# Substitutions in a minibinder against a Nocardiopsis acyl carrier protein

The target is an acyl carrier protein from Nocardiopsis.

Target sequence: MAAEMTDLSPTSVKEHIEEIVNQELELEEGELTDEADFVEVFEADSLSLITVVARVEKEMGVKVPSEELPELTNLRLLHAAVVRHAEGSDA

Starting binder sequence: RRRRYEASGLTLQELLEAFERYMEALETLIRRATSGVERRSYIRMYLAAERDRDEVREEIRREAARRAQ

Predicted starting complex, target first:
């Protein structure tokens, strides 16, 4: 009778990532788009970028390889990386 | 600055480790960059991250000092 939650579906994951990005970059609803560069469009600094990634890793139970970190410059790229590495979150 | 740390739900140690991983990746990119423009861009990113990392380390020391009182 207990229903299993599918919190790591791509859609649910993307919504969670969007929430984190909006909070750390202090964005209003509707400002964030898949392709907007965090630095060029929103003037994100290193603390904001690193905090976003660290929060995503902790809250979603994923670990992104270090070499990929400097490449995560917009929502689409960040989401894709999380989905690729989201395999060990259902303990 | 302190407000941002506290609102994130990350411990300072977790944040420090995130900075160190990011800086390590940038070191590799700097070493391997094939153009001066690309290399300078990575160096700029590294130096900004280094400043913030140092501030996190200082906050860790301040918290340890407060607990030792």
């Amino acid at each position: 009778m207990a229903a299993e939650m599918t919190d790591l579906s791509p859609t649910s994951v993307k919504e969670h990532i969007e929430e984190i990005v909006n909070q750390e970059l202090e964005l209003e609803e509707g400002e964030l788009t898949d392709e907007a560069d965090f630095v060029e469009v929103f003037e994100a600094d290193s603390l904001s970028l690193i905090t976003v990634v660290a929060r995503v890793e902790k809250e979603m139970g994923v670990k992104v390889p270090s070499e990929e970190l400097p490449e995560l410059t917009n929502l689409r790229l960040l989401h894709a990386a999380v989905v690729r590495h989201a395999e060990g979150s259902d303990a | 600055r302190r407000r941002r740390y506290e609102a994130s739900g990350l411990t300072l140690q977790e944040l420090l480790e995130a900075f160190e991983r990011y800086m390590e990746a940038l070191e590799t990119l700097i070493r391997r960059a094939t153009s001066g423009v690309e290399r300078r861009s990575y160096i700029r990113m590294y130096l900004a991250a280094e400043r913030d990392r140092d501030e996190v380390r200082e906050e860790i020391r301040r918290e340890a000092a407060r607990r030792a009182q």

All structures and changes in binding described here come from computation, and none has been measured.

## Ala25Val/Leu26Phe/Leu29Ile

Variant Ala25Val/Leu26Phe/Leu29Ile has lower predicted affinity for the target than the starting design. All three original residues lie on binder helix 2 and rest against target Pro70. Val25 and Ile29 keep that contact, and Val25 adds target Ser66, but Phe26 finds no stable partner and binder Tyr22 also loses Pro70. The bulkier or β-branched side chains may fit less well around the proline. The starting design remains the current lead.

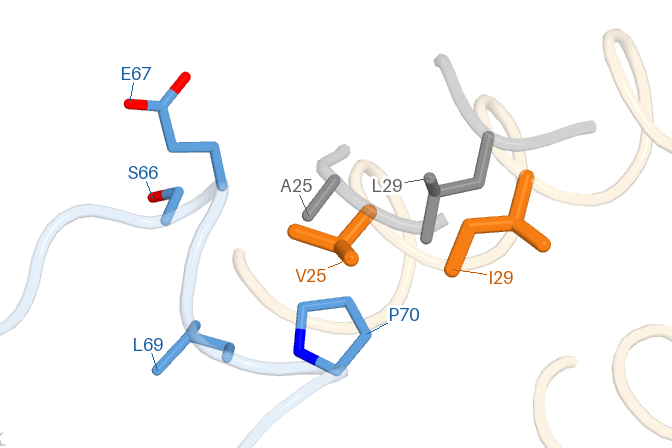
Ala25Val and Leu29Ile, with old side chains in gray, new ones in orange, and target Ser66, Glu67, Leu69 and Pro70 in blue. Dashes in these pictures mark polar contacts in a single prediction; the text counts only contacts that most of the models share.

## Tyr5Gln/Phe19Leu/Tyr22His

Introduced into the binder, Tyr5Gln/Phe19Leu/Tyr22His gives a predicted affinity that is severely compromised. On helix 1, Gln5 gives up the tyrosine's contact with target Leu47, and neighboring Arg4 loses target Asp45, Leu47 and Ser48. On helix 2, Leu19 retains target Leu47 and Ile50, while His22 keeps Ile50 and Leu69 but no longer reaches Pro70. The smaller side chains probably cover this nonpolar surface less completely.

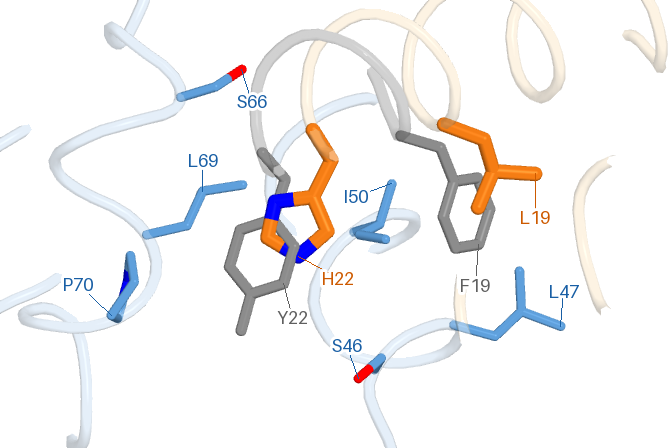
Tyr22His and Phe19Leu beside target Leu47, Ile50, Leu69 and Pro70.

## Gly9Trp/Glu14Trp/Tyr22Gly

Gly9Trp/Glu14Trp/Tyr22Gly in the binder is predicted to weaken binding greatly. Target Lys58 loses both its backbone hydrogen bond from loop residue Gly9 and its salt bridge with Glu14, although Trp14 lies against target Ala54 and Lys58. Gly22 has no ring to span target Ile50, Leu69 and Pro70. The binder shifts on the target, plausibly because polar and nonpolar anchors disappear together.

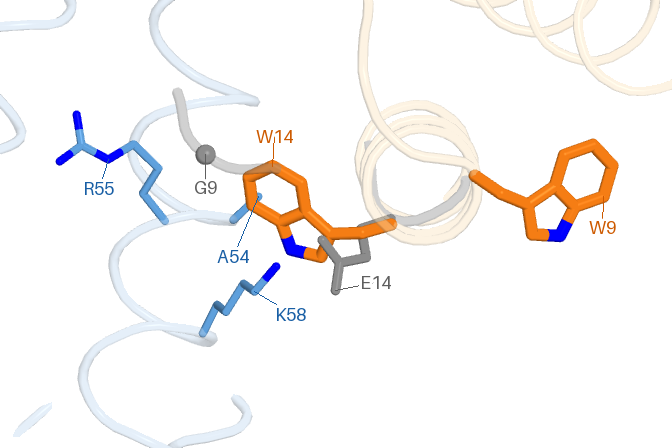
Glu14Trp and Gly9Trp near target Ala54, Arg55 and Lys58.

## Arg4Asp/Arg21Trp

Modelled binding after Arg4Asp/Arg21Trp moves sharply downward relative to the current lead. Asp4 loses the arginine's contacts, including the salt bridge to target Asp45, whose charge it now shares. Binder Arg21 forms a salt bridge with target Glu57 and hydrogen bonds to Ser66 and the Val64 backbone, whereas Trp21 only leans on target Lys63 and Leu69. An indole lacks the charge and multiple donors that this polar site appears to need.

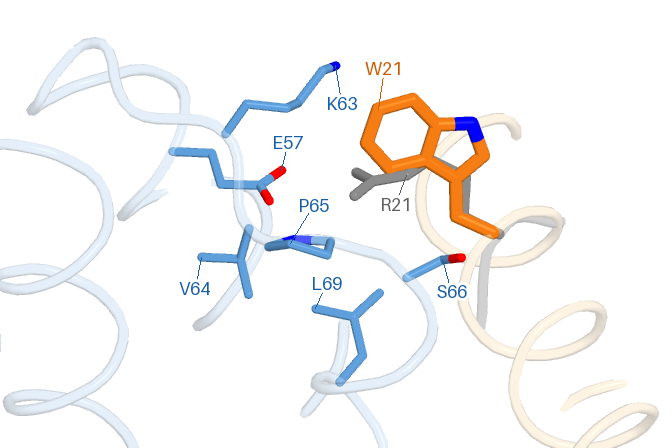
Arg21Trp among target Glu57, Lys63, Val64, Ser66 and Leu69.

## Ala18Leu/Glu38Asp

For the binder carrying Ala18Leu/Glu38Asp, predicted association with the target is favored over the current lead. Ala18, on helix 2, only grazes target Ile50 and Ala54, while leucine settles against both and extends to Val53 and Leu69. Asp38, on helix 3, makes no lasting target contact, like the glutamate before it. Fuller hydrophobic packing may outweigh the loss of binder Arg4's salt bridge, though neither substitution is tested alone. Both are carried forward.

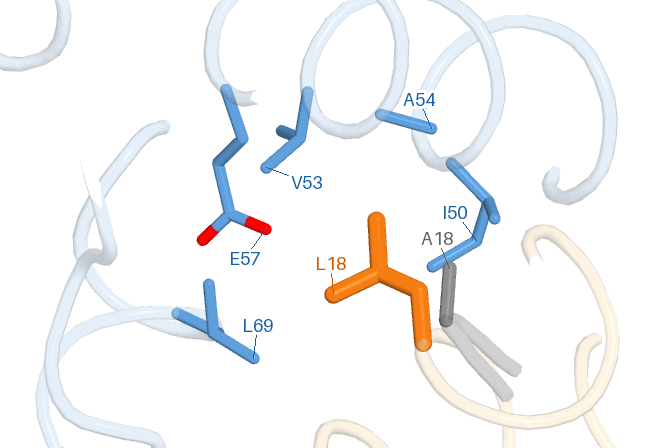
Ala18Leu facing target Ile50, Val53, Ala54 and Leu69.

## Leu10Phe/Arg21Val/Ala49Gln

With Leu10Phe/Arg21Val/Ala49Gln, the resulting design is predicted to be a much looser binder than the current lead. Valine cannot reproduce Arg21's polar bonds to target Glu57, Val64 and Ser66. In the loop, Phe10 keeps target Thr51, Ala54 and Arg55 but loses Lys58, as do binder Gly9 and Glu14. A new contact between Gln49 and target Ser46 apparently does not compensate.

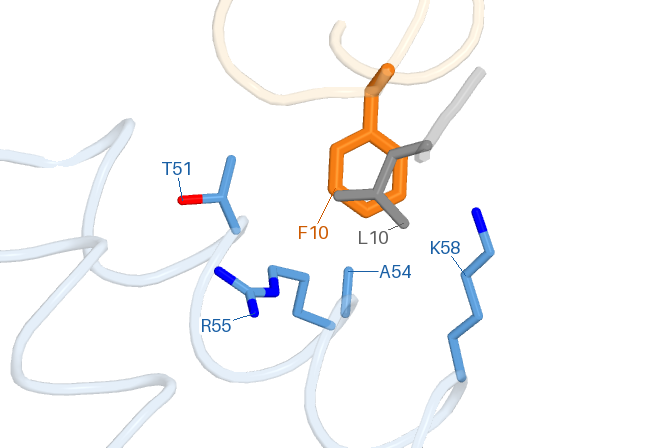
Leu10Phe beside target Thr51, Ala54, Arg55 and Lys58.

## Arg1Ser/Ser8Thr/Glu17Asp

Variant Arg1Ser/Ser8Thr/Glu17Asp has higher computed affinity than the current lead. The N-terminal Ser1 just brushes target Leu47, Thr8 on helix 1 meets target Arg55 as serine does, and position 17 has no steady partner before or after. These nearly unchanged contacts do not explain the gain. All three substitutions enter the current lead.

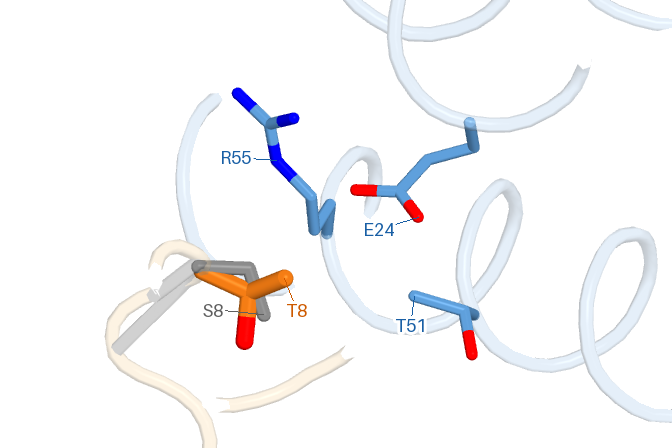
Ser8Thr near target Glu24, Thr51 and Arg55.

## Ser1Arg/Thr8Ser/Leu18Ala

Introducing Ser1Arg/Thr8Ser/Leu18Ala, which restores three starting residues, leaves predicted affinity heavily compromised. Ala18 withdraws from target Val53 and Leu69 and scarcely reaches Ile50 and Ala54, while Ser8 regains a backbone hydrogen bond to target Arg55. Lost hydrophobic packing may contribute, but its effect cannot be separated from the other two reversions.

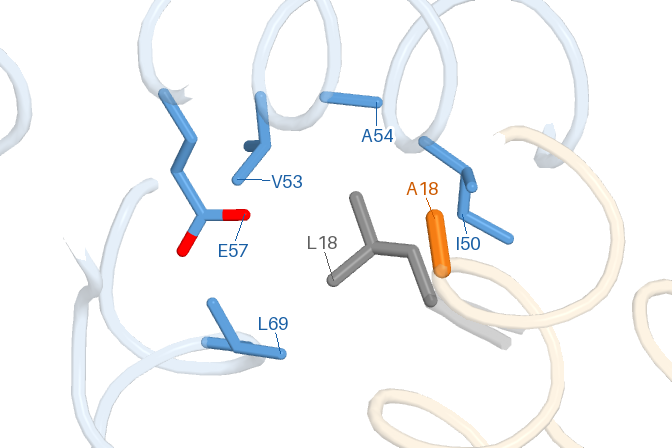
Leu18Ala opposite target Ile50, Val53, Ala54 and Leu69.

## Leu15Ile/Arg31Pro

Leu15Ile/Arg31Pro in the binder leaves predicted binding about as it is. Both positions lie on helix 2. Isoleucine, an isomer of leucine, preserves the contact with target Thr51, and position 31 has no stable target contact in either form. Proline often disrupts helices, but no net cost appears here. The current lead is retained.

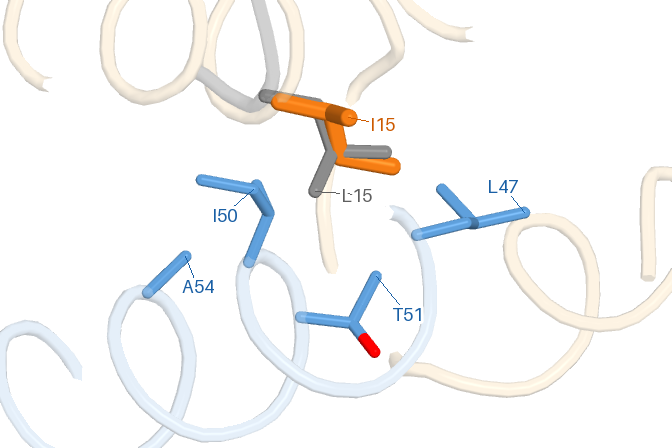
Leu15Ile beside target Leu47, Ile50, Thr51 and Ala54.

## Leu15Ile/Arg53Ala

Modelled binding after Leu15Ile/Arg53Ala moves neither up nor down appreciably. Here Ile15 trades target Thr51 for glancing contact with Leu47 and Ile50, while binder Leu10 picks up Thr51, which may balance the change. Binder position 53, on helix 3, does not engage the target as either arginine or alanine. Neither substitution is kept.

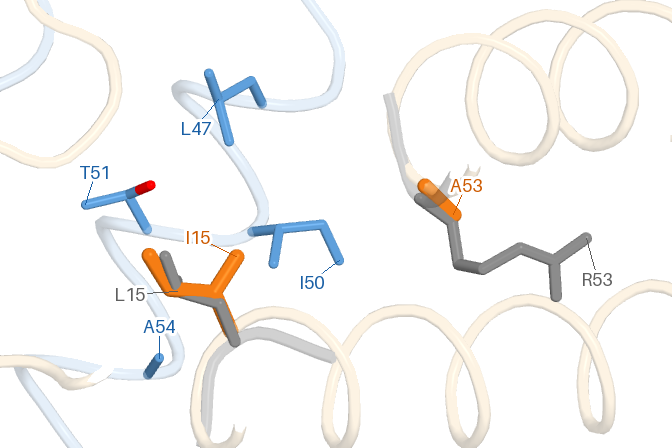
Leu15Ile and Arg53Ala, with target Leu47, Ile50, Thr51 and Ala54.

## Arg21Tyr/Ala25Tyr/Leu26Ile

For the binder carrying Arg21Tyr/Ala25Tyr/Leu26Ile, computed association is strongly disfavored relative to the current lead. The binder changes position, with Tyr25 hydrogen bonding to target Asp37 and the backbone of Phe38, Val39 and Thr73, and Ile26 moving from target Pro70 to Val39. Tyr21 loses the arginine's polar bonds, and the binder loop gives up contacts with target Arg55 and Lys58. The extensive new contacts seem a poor exchange for the original ones.

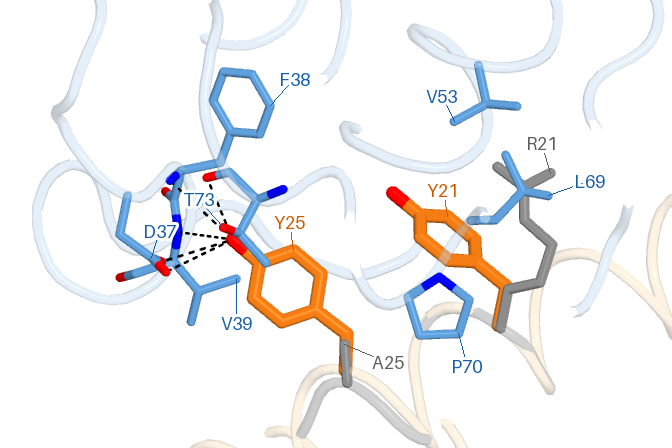
Arg21Tyr and Ala25Tyr, with the old binder overlaid on the new pose, near target Asp37, Val39, Val53, Pro70 and Thr73.

## Gly9Lys/Leu10Met/Ala48Tyr

The design with Gly9Lys/Leu10Met/Ala48Tyr is expected to be about as tight a binder as the current lead. Met10 preserves leucine's contacts with target Ala54, Arg55 and Lys58. Lys9 loses the backbone hydrogen bond to target Lys58 and brings a positive charge near Arg55, while Tyr48, on helix 3, gains a backbone hydrogen bond to target Ser46. These effects may cancel, and the variant is not adopted.

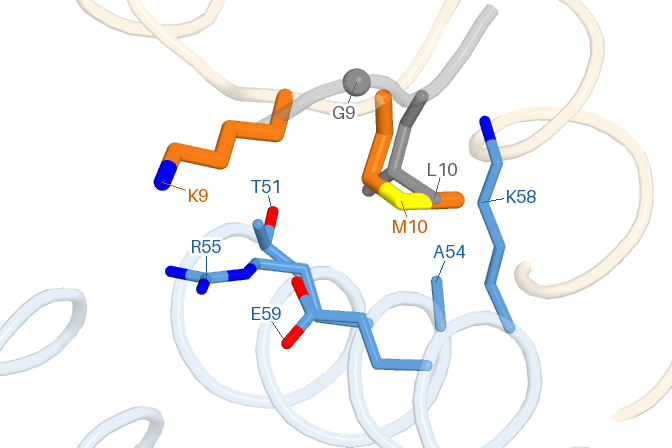
Leu10Met and Gly9Lys near target Ala54, Arg55, Lys58 and Glu59.

## Arg21Asn/Ala48Leu/Asp52Val

Variant Arg21Asn/Ala48Leu/Asp52Val has far lower predicted affinity than the current lead. Asn21 is polar but short and neutral, and the bonds to target Glu57, Val64 and Ser66 disappear. On helix 3, Val52 replaces a hydrogen bond to the target Leu47 backbone with nonpolar contact, and Leu48 remains at the fringe of target Ser46. Polar losses at either 21 or 52 could underlie the decline.

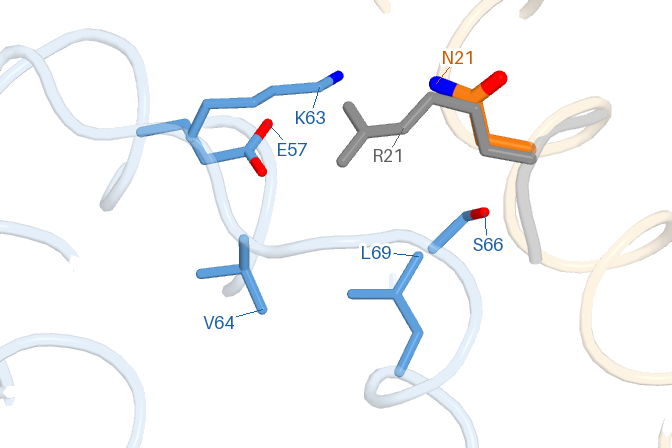
Arg21Asn among target Glu57, Lys63, Val64 and Ser66.

## Leu18Ala/Ala25Gly/Ala48Asn

Introduced into the binder, Leu18Ala/Ala25Gly/Ala48Asn gives a predicted affinity that is roughly conserved. Ala18 again loses target Val53 and Leu69, and Gly25 only skims target Pro70. However, Asn48 gains a backbone hydrogen bond to target Ser46, binder Thr28 meets target Glu67, and binder Tyr42 hydrogen bonds to target Glu71. These gains may compensate, suggesting that the need for Leu18 depends on context. The current lead stands.

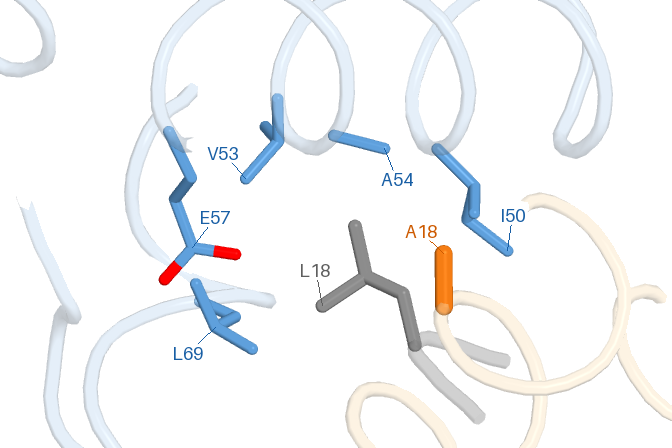
Leu18Ala with target Ile50, Val53, Ala54, Glu57 and Leu69.

## Ser1Lys/Asp52Asn

Ser1Lys/Asp52Asn in the binder is predicted to weaken binding substantially. Position 1 stays in marginal contact with target Leu47, whereas Asn52 loses the aspartate's hydrogen bond to that residue's backbone. A carboxylate is generally a stronger acceptor for backbone NH groups than an amide, which may matter here, although an effect of Lys1 cannot be excluded.

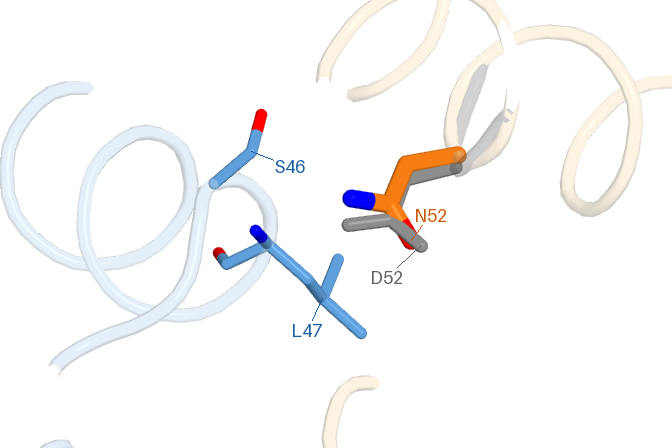
Asp52Asn beside target Ser46 and Leu47.

## Glu14Gln/Arg21Gly/Tyr22Ile

Modelled binding after Glu14Gln/Arg21Gly/Tyr22Ile moves steeply downward. The variant cannot be placed reliably on the target, so its contacts are unknown. The substitutions remove the helix 2 charges that pair with target Lys58 and Glu57, along with the ring covering target Ile50, Leu69 and Pro70. Too little may remain to define one binding arrangement.

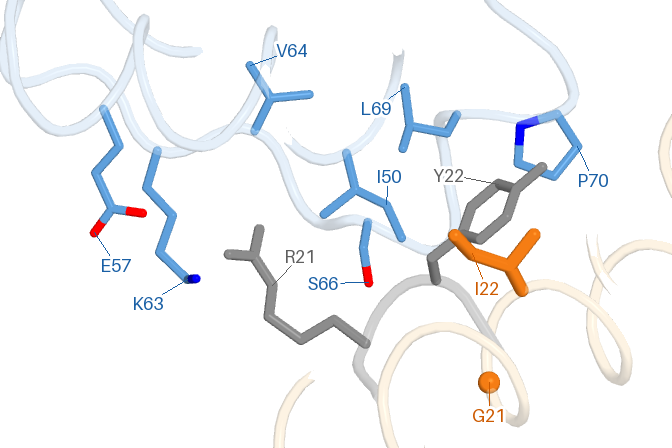
Tyr22Ile and Arg21Gly, with target Ile50, Glu57, Ser66, Leu69 and Pro70.

## Arg3Asn/Leu15Ile/Leu29Lys

For the binder carrying Arg3Asn/Leu15Ile/Leu29Lys, predicted association is favored over the current lead. Lys29 keeps leucine's contact with target Pro70 and adds a salt bridge to Glu71, as suits a long aliphatic chain with a charged tip. Ile15 still meets target Thr51, and position 3 has no steady partner. The salt bridge is a plausible contributor, but no variant isolates it. All three substitutions are carried forward.

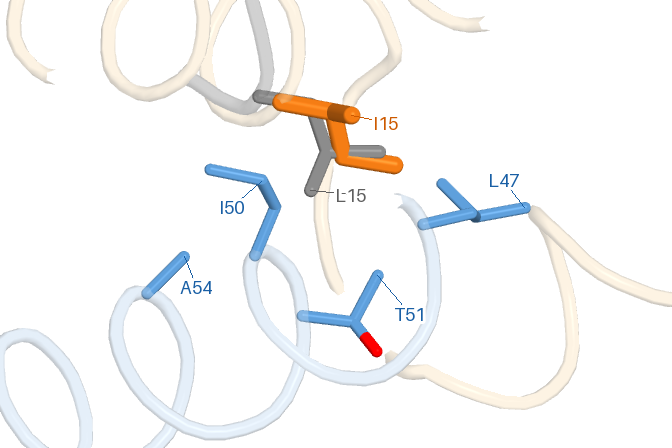
Leu15Ile near target Leu47, Ile50, Thr51 and Ala54.

## Leu10Ile/Leu18Lys/Tyr22Met

With Leu10Ile/Leu18Lys/Tyr22Met, the resulting design is a looser predicted binder than the current lead. Lys18 forms a salt bridge with target Glu57, but loses Val53 and approaches the like-charged Lys63. Met22 retains the tyrosine's partners, and Ile10 exchanges target Thr51 for Lys58. Placing a charge on the hydrophobic patch may cost more than the salt bridge returns.

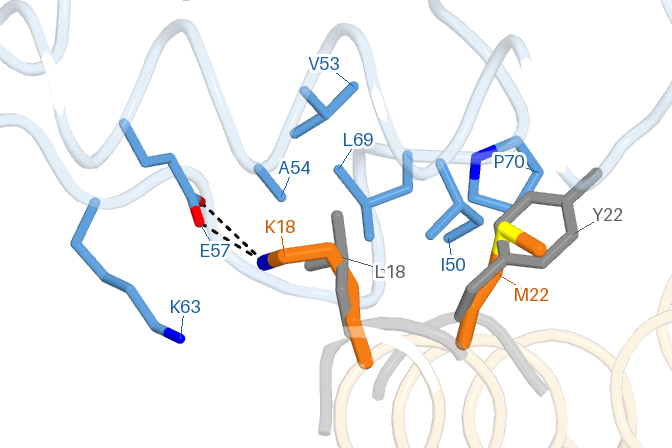
Leu18Lys and Tyr22Met among target Ile50, Val53, Glu57, Lys63 and Pro70.

## Ile15Tyr/Met45Trp/Asp52Trp

Variant Ile15Tyr/Met45Trp/Asp52Trp has much lower computed affinity than the current lead. Tyr15 adds target Leu47 and Ile50 and a hydrogen bond to Thr51, while Trp45 leaves target Pro70 for Val39, Asp45, Ser46 and Leu49. Trp52 keeps a hydrogen bond to target Ser46 but loses the one to the Leu47 backbone, and binder Ala48 loses its bond to Ser46. The large rings may disturb the polar fit of helix 3 despite their added contacts.

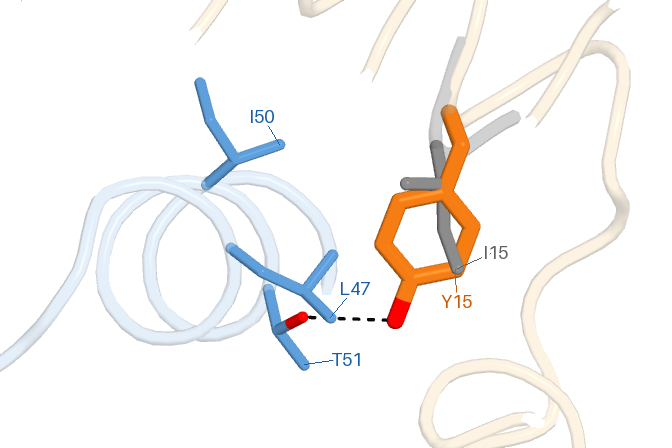
Ile15Tyr beside target Leu47, Ile50 and Thr51.

## The final design and what the predictions favor

The best design overall carries Arg1Ser/Arg3Asn/Ser8Thr/Leu15Ile/Glu17Asp/Ala18Leu/Leu29Lys/Glu38Asp. It is predicted to bind far better than the starting design, and its interface is modelled with confidence.

Final binder sequence: SRNRYEATGLTLQEILDLFERYMEALETKIRRATSGVDRRSYIRMYLAAERDRDEVREEIRREAARRAQ

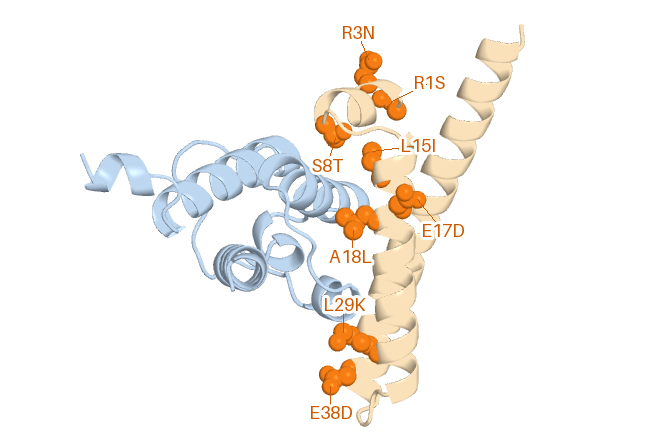
The final complex, with the target in pale blue, the binder in pale orange and side chains that differ from the start as orange spheres.

The predictions favor a hydrophobic center on binder helix 2, although all preferences are inferred from combined substitutions. Leucine at 18 covers target Ile50, Val53 and Ala54, and aromatic residues at 19 and 22 span target Leu47, Ile50, Leu69 and Pro70. A small Ala25 and an aliphatic Leu26 adjoin that proline. Binder position 15 accepts leucine or isoleucine, and position 10 leucine or methionine.

Around this center, the predictions favor matched polar partners: binder Arg21 with target Glu57, Val64 and Ser66, binder Gly9 and Glu14 with target Lys58, binder Lys29 with target Glu71, binder Arg4 with target Asp45, and binder Asp52 with target Ser46 and the Leu47 backbone. Every variant replacing Arg21 or Asp52 fares far worse, and every one replacing Tyr22 also falls behind. The predictions argue against changing those three residues, putting a charge at position 18, or adding large aromatics that gain contact at the expense of established polar bonds.